Scientist: The target is a DUF1311 domain-containing protein from Campylobacterota: MKKFLLLAIVSLAFADMKTSQIVAIDAIIQTYKSRLACLENNEANFCIDKFPLDQRSDTLAKTFAMSFPKAFYASKLQRDIKILEKQKLCFGRAVSEIEAKKCFNQF

The starting minibinder is: MGKKSKKKKKKKKEKELEEFLKGAKKFIKLMKKLLKENIKENPNDPEKIKEFLEDFKKELKDIPALLKEFFPDLL

In silico complex, binder last:
Amino acid sequence: MKKFLLLAIVSLAFADMKTSQIVAIDAIIQTYKSRLACLENNEANFCIDKFPLDQRSDTLAKTFAMSFPKAFYASKLQRDIKILEKQKLCFGRAVSEIEAKKCFNQF
Amino acid sequence: MGKKSKKKKKKKKEKELEEFLKGAKKFIKLMKKLLKENIKENPNDPEKIKEFLEDFKKELKDIPALLKEFFPDLL
């Protein structure tokens, strides 16, 4: 009896962890897509401030935007979206915590 | 004149490469400065320093990857 309940609890915790990662990845993808659309008519720093993620990520994004012309930041966003979409699929396929952890390191 | 744009394309691409390399040099300098500042601000938090190092490494790896994507004829 207790073995089956423990297995059920562990399985629910793993499914919740996968779902949380996929939701977080999707949120980042949507933010990057919003920044891309914003860049058509605006400076990179404005678009980063309008569609923020977190202080560390945004500081790194602004550092890139200070160093490169806007077109290179737009291209970086497009590349990063493609990587994130692959990472999302990796988490969707993972059936163990070990496989899910590899999704962070693979991309 | 418009049909003879091969020279104009090459000159534009060389200018873009020059801008990219200049930007990369500036980015690396600024990233080093950011890393030093974050280490000073978090001296007793090795896990946070480790997170900064992983992010720093990832951003630096983007430079050669973007170079390869934008200027494939160099390789």

Colleague: Every structure and binding effect we discuss is predicted by computation, not measured.

Scientist: The first round is L66D. The binder's Leu66 rests against the target's Phe64 and Lys76. What happens?

Colleague: The mutant is predicted to bind more weakly. Asp66 forms a salt bridge with target Arg79, but the leucine's contacts vanish, and binder Ile63 leaves target Phe68. The charge pair probably cannot repay the lost nonpolar packing.

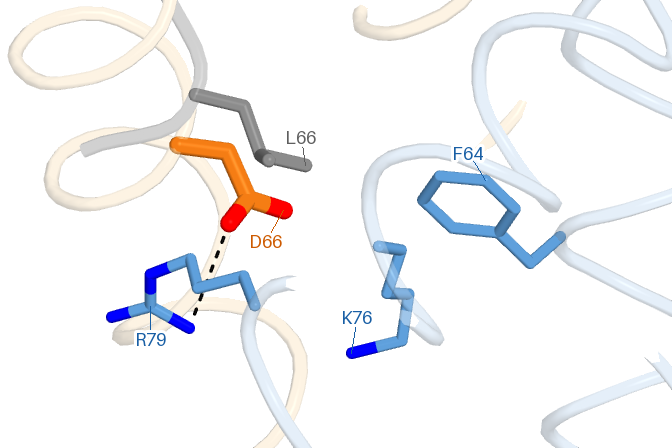
L66D, with the old side chain in gray, the new one in orange, and target Phe64, Lys76 and Arg79 in blue. Only one of the repeated predictions is pictured each time, with dashes for its possible hydrogen bonds; a bond that most other predictions lack is treated as absent in the text.

Scientist: Back on the starting design, what about K58R? Lys58 has no stable contact with the target.

Colleague: Predicted binding is about the same. Arginine finds no lasting partner either. A mutation is kept only if it improves on the best design so far, so lysine stays.

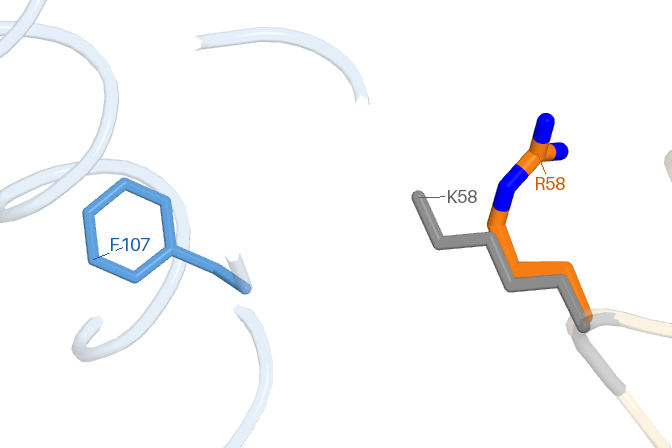
K58R, shown with target Phe107.

Scientist: In the binder's first helix, Lys26 hydrogen-bonds to the backbone of target Met66 and touches Ser67. How does K26I fare?

Colleague: It makes little difference to predicted binding. Isoleucine keeps the Ser67 contact without the hydrogen bond, which suggests that bond is dispensable.

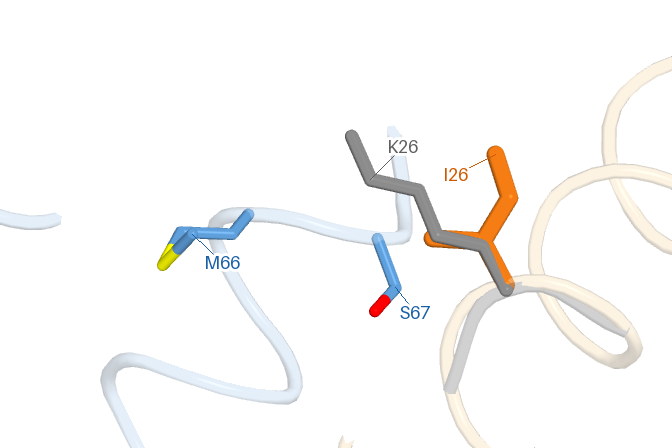
K26I beside target Met66 and Ser67.

Scientist: And G23V? Gly23 only grazes the target's Ser67 and Phe68.

Colleague: That design is predicted to bind more weakly. Valine sits against both residues, and the second helix gains contacts, but binder Lys26 and Phe27 lose their hydrogen bonds to target Met66 and Ser67. The added bulk may nudge the first helix out of its close fit.

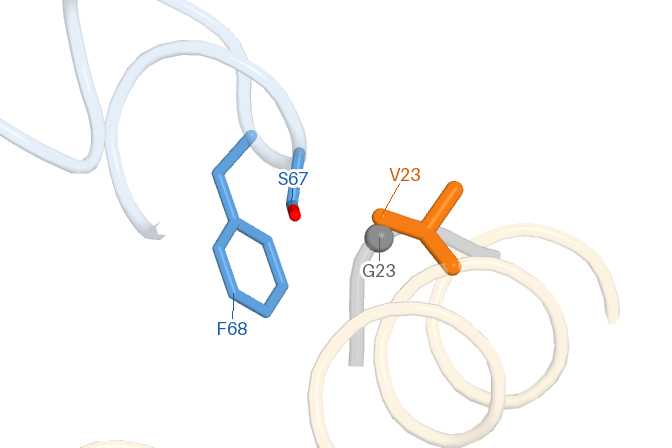
G23V beside target Ser67 and Phe68.

Scientist: Ile63, in the binder's second helix, leans on target Phe68. What does I63Y do?

Colleague: It is predicted to bind far more weakly. The binder cannot be placed reliably on the target, so there are no new contacts to describe. Tyrosine may be too large for the space, though that is only a guess.

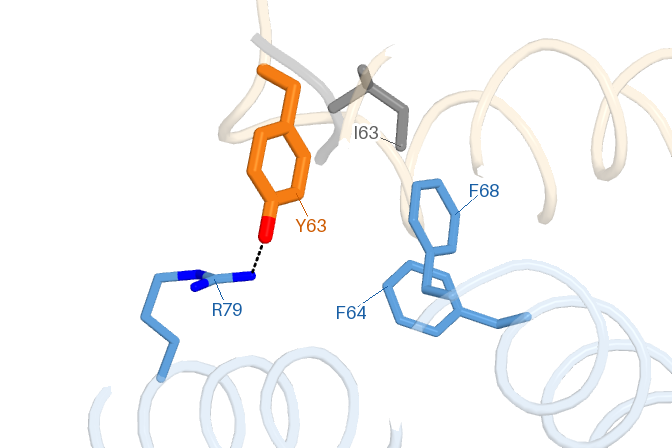
I63Y, shown with target Phe64, Phe68 and Arg79.

Scientist: Binder Ala24 also touches target Phe68. What comes of A24L?

Colleague: Weaker binding is predicted. Leucine still meets Phe68, but binder Ile63 no longer does. Perhaps a bigger side chain on one helix keeps that ring from the other.

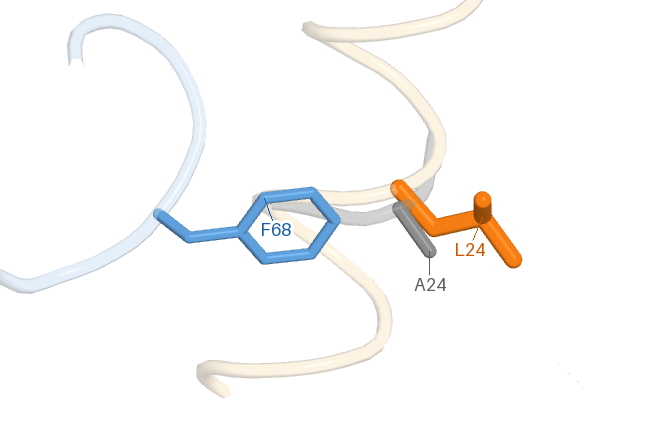
A24L beside target Phe68.

Scientist: Next is D62T. Asp62 forms salt bridges with target Lys76 and Arg79, and lies near the similarly charged Asp80.

Colleague: This one is predicted to bind more tightly and becomes the best design so far. Threonine settles against target Phe64 and Lys76. Elsewhere, binder Glu19 reaches target Pro69, while binder Ile63 and Leu66 let go of Phe68 and Lys76, respectively. Relief from Asp80's repulsion, plus a methyl group for packing, plausibly outweighs the lost salt bridges.

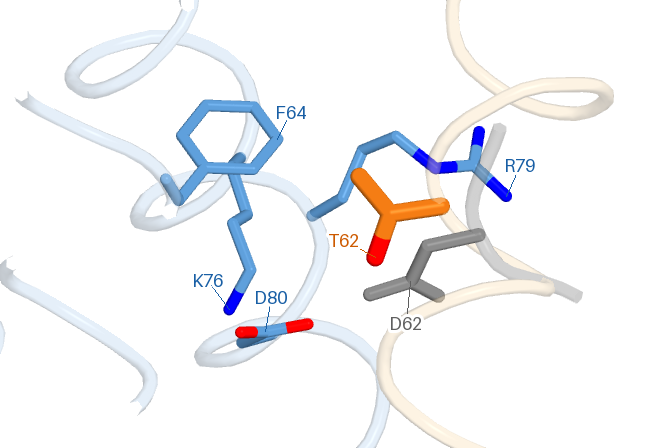
D62T among target Phe64, Lys76, Arg79 and Asp80.

Scientist: With D62T carried forward, what about M31I? Met31 lies against target Leu60 and Thr63.

Colleague: The prediction hardly moves. Isoleucine retains only Thr63, so reaching Leu60 from this position seems unnecessary.

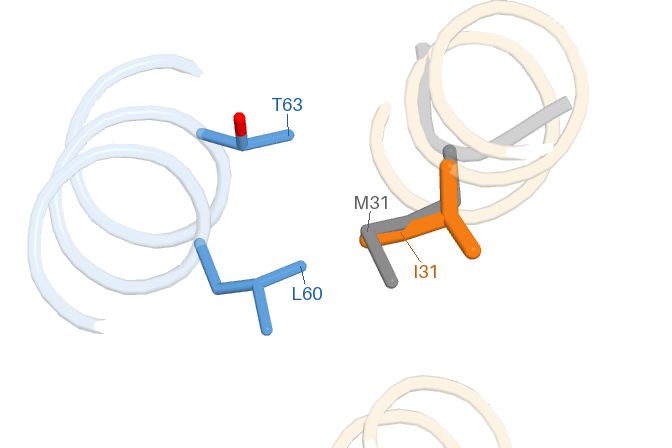
M31I beside target Leu60 and Thr63.

Scientist: Its neighbor on the binder, Leu30, touches target Thr63. How does L30R do?

Colleague: It is predicted to bind about as tightly. Arginine lies along target Thr63 and Met66, and hydrogen-bonds to Ser67 and the Met66 backbone. Binder Lys26 loses its own bond to that backbone, so one donor may simply replace another.

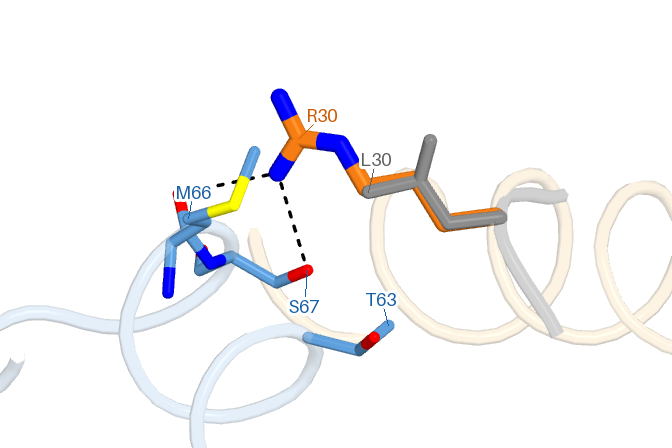
L30R beside target Thr63, Met66 and Ser67.

Scientist: What about E69L? In the best design so far, Glu69 has no consistent partner on the target.

Colleague: Predicted binding stays level. Leucine just brushes target Ser75, probably burying too little surface to matter.

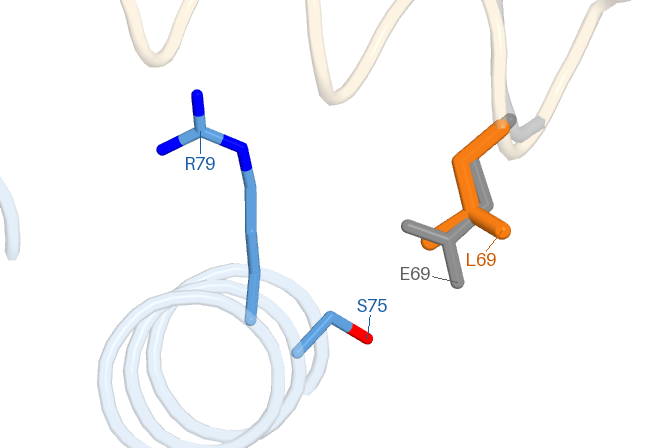
E69L, shown with target Ser75 and Arg79.

Scientist: Binder Phe20 nestles against target Phe68 and Phe72. What happens with F20R?

Colleague: The result is predicted to bind more weakly. Arginine contacts target Pro69 and Phe72. The second helix gains contacts, but along the first, Glu19, Lys26 and Phe27 lose their packing against target Pro69, Ser67 and Phe68, respectively. A long, charged side chain may unsettle its neighbors on this largely nonpolar patch.

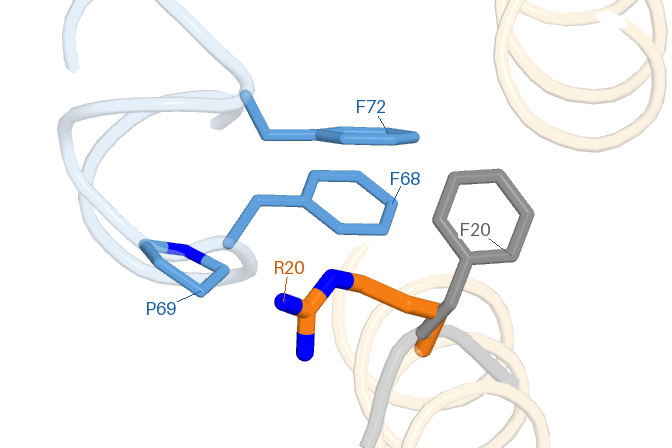
F20R beside target Phe68, Pro69 and Phe72.

Scientist: The next round is E69A, again replacing the binder's unpartnered glutamate.

Colleague: No real change in binding is predicted. Alanine makes no lasting contact, and binder Glu19 slips off target Pro69 at no apparent cost.

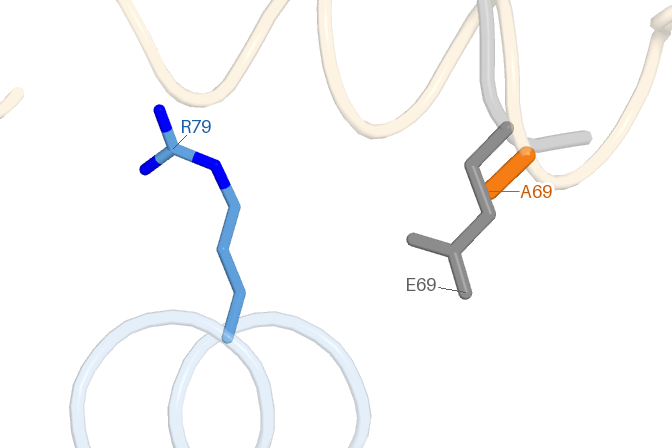
E69A, shown with target Arg79.

Scientist: And E69Q, at the same free glutamate?

Colleague: Again, predicted binding is similar. Glutamine skims target Ser75, binder Leu66 gains target Phe72, and binder Glu19 loses Pro69. With leucine, alanine and glutamine all tolerated, position 69 appears to contribute little in this design.

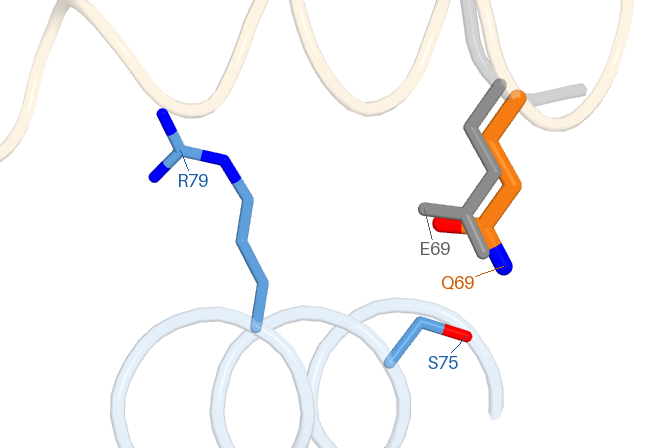
E69Q, shown with target Ser75 and Arg79.

Scientist: What does F20N do to the binder, given that Phe20 touches target Phe68 and Phe72?

Colleague: It is predicted to bind about as well, so phenylalanine stays. Asparagine meets target Pro69 and Phe72, amid gains and losses elsewhere. Like arginine it gives up Phe68, so that loss alone cannot explain arginine's result. Here binder Phe27 keeps its hold on Phe68, which may be the difference.

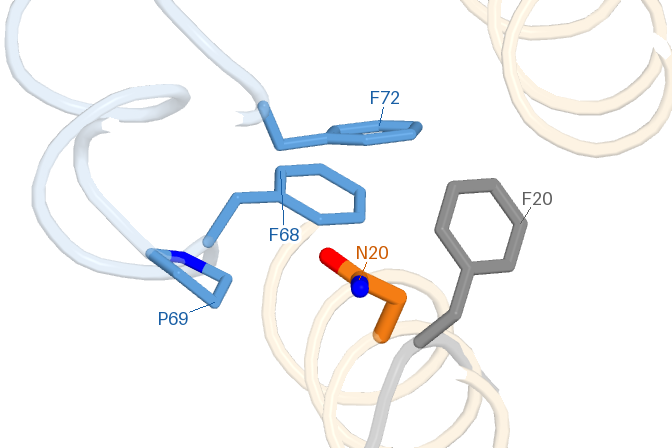
F20N beside target Phe68, Pro69 and Phe72.

Scientist: Binder Phe70 sits against target Phe72 and Ser75. How does F70L turn out?

Colleague: Tighter binding is predicted, making this the best design so far. Leucine keeps both partners. Binder Ile63 regains target Phe68 and binder Leu66 adds Lys76 and Arg79, although binder Thr62 leaves Phe64. The smaller nonpolar side chain may let the second helix seat more snugly.

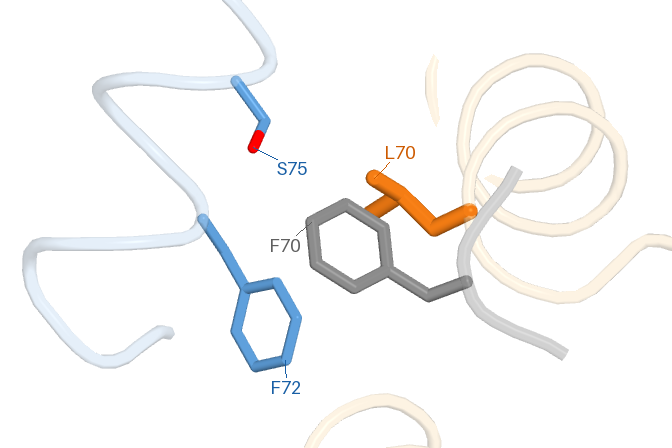
F70L beside target Phe72 and Ser75.

Scientist: Building on D62T+F70L, what about K4M? Lys4 makes no regular contact with the target.

Colleague: Predicted binding is essentially unchanged. Methionine makes none either, as expected this far from the interface.

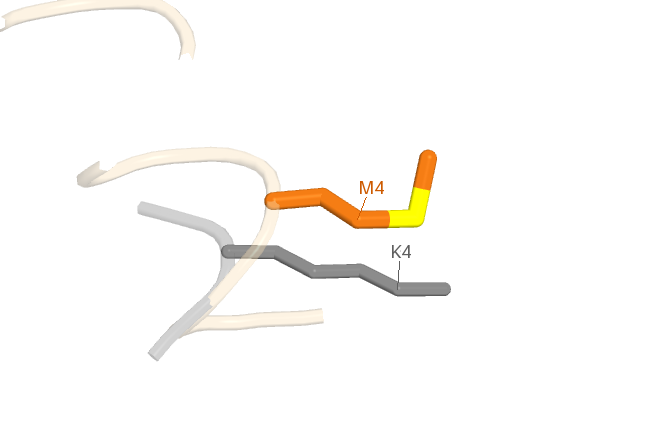
K4M, with no target residue near enough to draw.

Scientist: Binder Asp55 lies against target Arg56 and forms a salt bridge with it. What follows from D55Q?

Colleague: The mutant is predicted to bind much as before. Glutamine loses the salt bridge but touches both Arg56 and Leu60 on the target, so the extra packing may compensate.

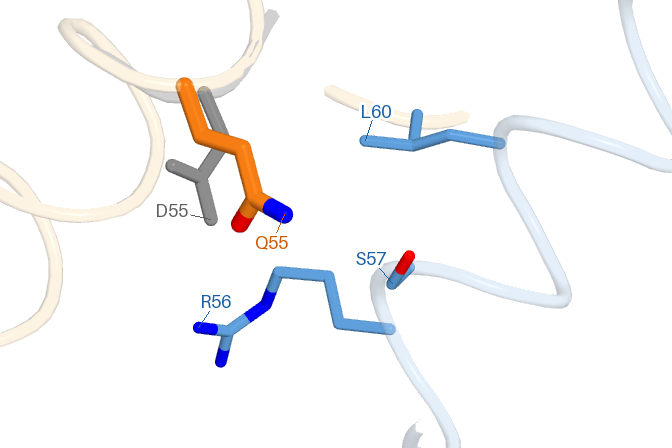
D55Q, shown with target Arg56, Ser57 and Leu60.

Scientist: F20N comes up again, now with Leu70 in the binder. Phe20 still contacts target Phe68 and Phe72.

Colleague: Predicted binding holds steady here too. Asparagine touches only Phe72, while other binder contacts rearrange around target Arg56 and Leu60, and binder Leu66 leaves Phe64. An aromatic ring at position 20 appears optional in both backgrounds.

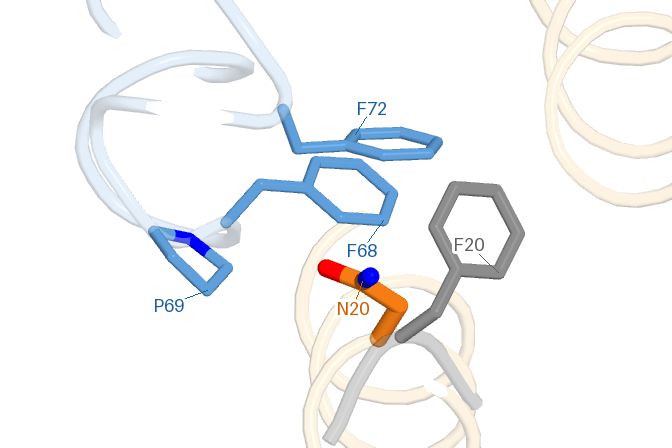
F20N, shown with target Phe68, Pro69 and Phe72.

Scientist: And L67I? Leu67 has no persistent contact with the target.

Colleague: The two designs are predicted to bind comparably. Isoleucine also stays clear of the target. Binder Ile63 loses target Phe68 without an evident penalty, a caution against using that contact alone to explain earlier rounds.

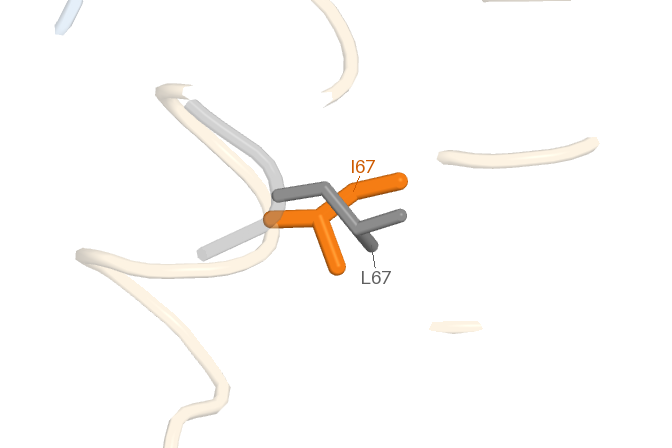
L67I, with no target residue close enough to show.

Scientist: Which design is best overall?

Colleague: D62T+F70L, which is predicted to bind far more tightly than the start, with a confidently modelled interface. Its sequence is: MGKKSKKKKKKKKEKELEEFLKGAKKFIKLMKKLLKENIKENPNDPEKIKEFLEDFKKELKTIPALLKELFPDLL

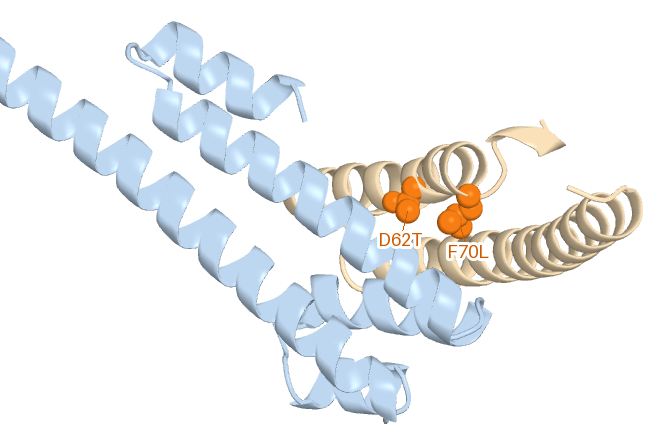
The final complex, with the target in pale blue, the binder in pale orange, and the D62T+F70L side chains as orange spheres.

Scientist: So what does this target want from a binder?

Colleague: The predictions favor a mostly nonpolar face, spread over two helices, covering the target's Leu60, Thr63, Phe64, Phe68 and Phe72. On the binder's first helix, Phe27 makes broad contact, supported by Leu30, Met31 and Leu34, although Phe27 and Leu34 are never varied. Small residues, Gly23 and Ala24, seem to preserve the close fit. On the second helix, the predictions prefer isoleucine to tyrosine at 63, leucine to aspartate at 66, and leucine to phenylalanine at 70. At 62, near target Asp80, neutral threonine is favored over aspartate.

Binder Asp55, Glu59 and Glu69 pair with target Arg56, Lys76 and Arg79 in the final model, yet the charge at 55 looks replaceable, as does that at 69 before F70L. The predictions argue against extra bulk at 23, 24 and 63, against arginine at 20, and against trading the nonpolar packing at 66 for a salt bridge.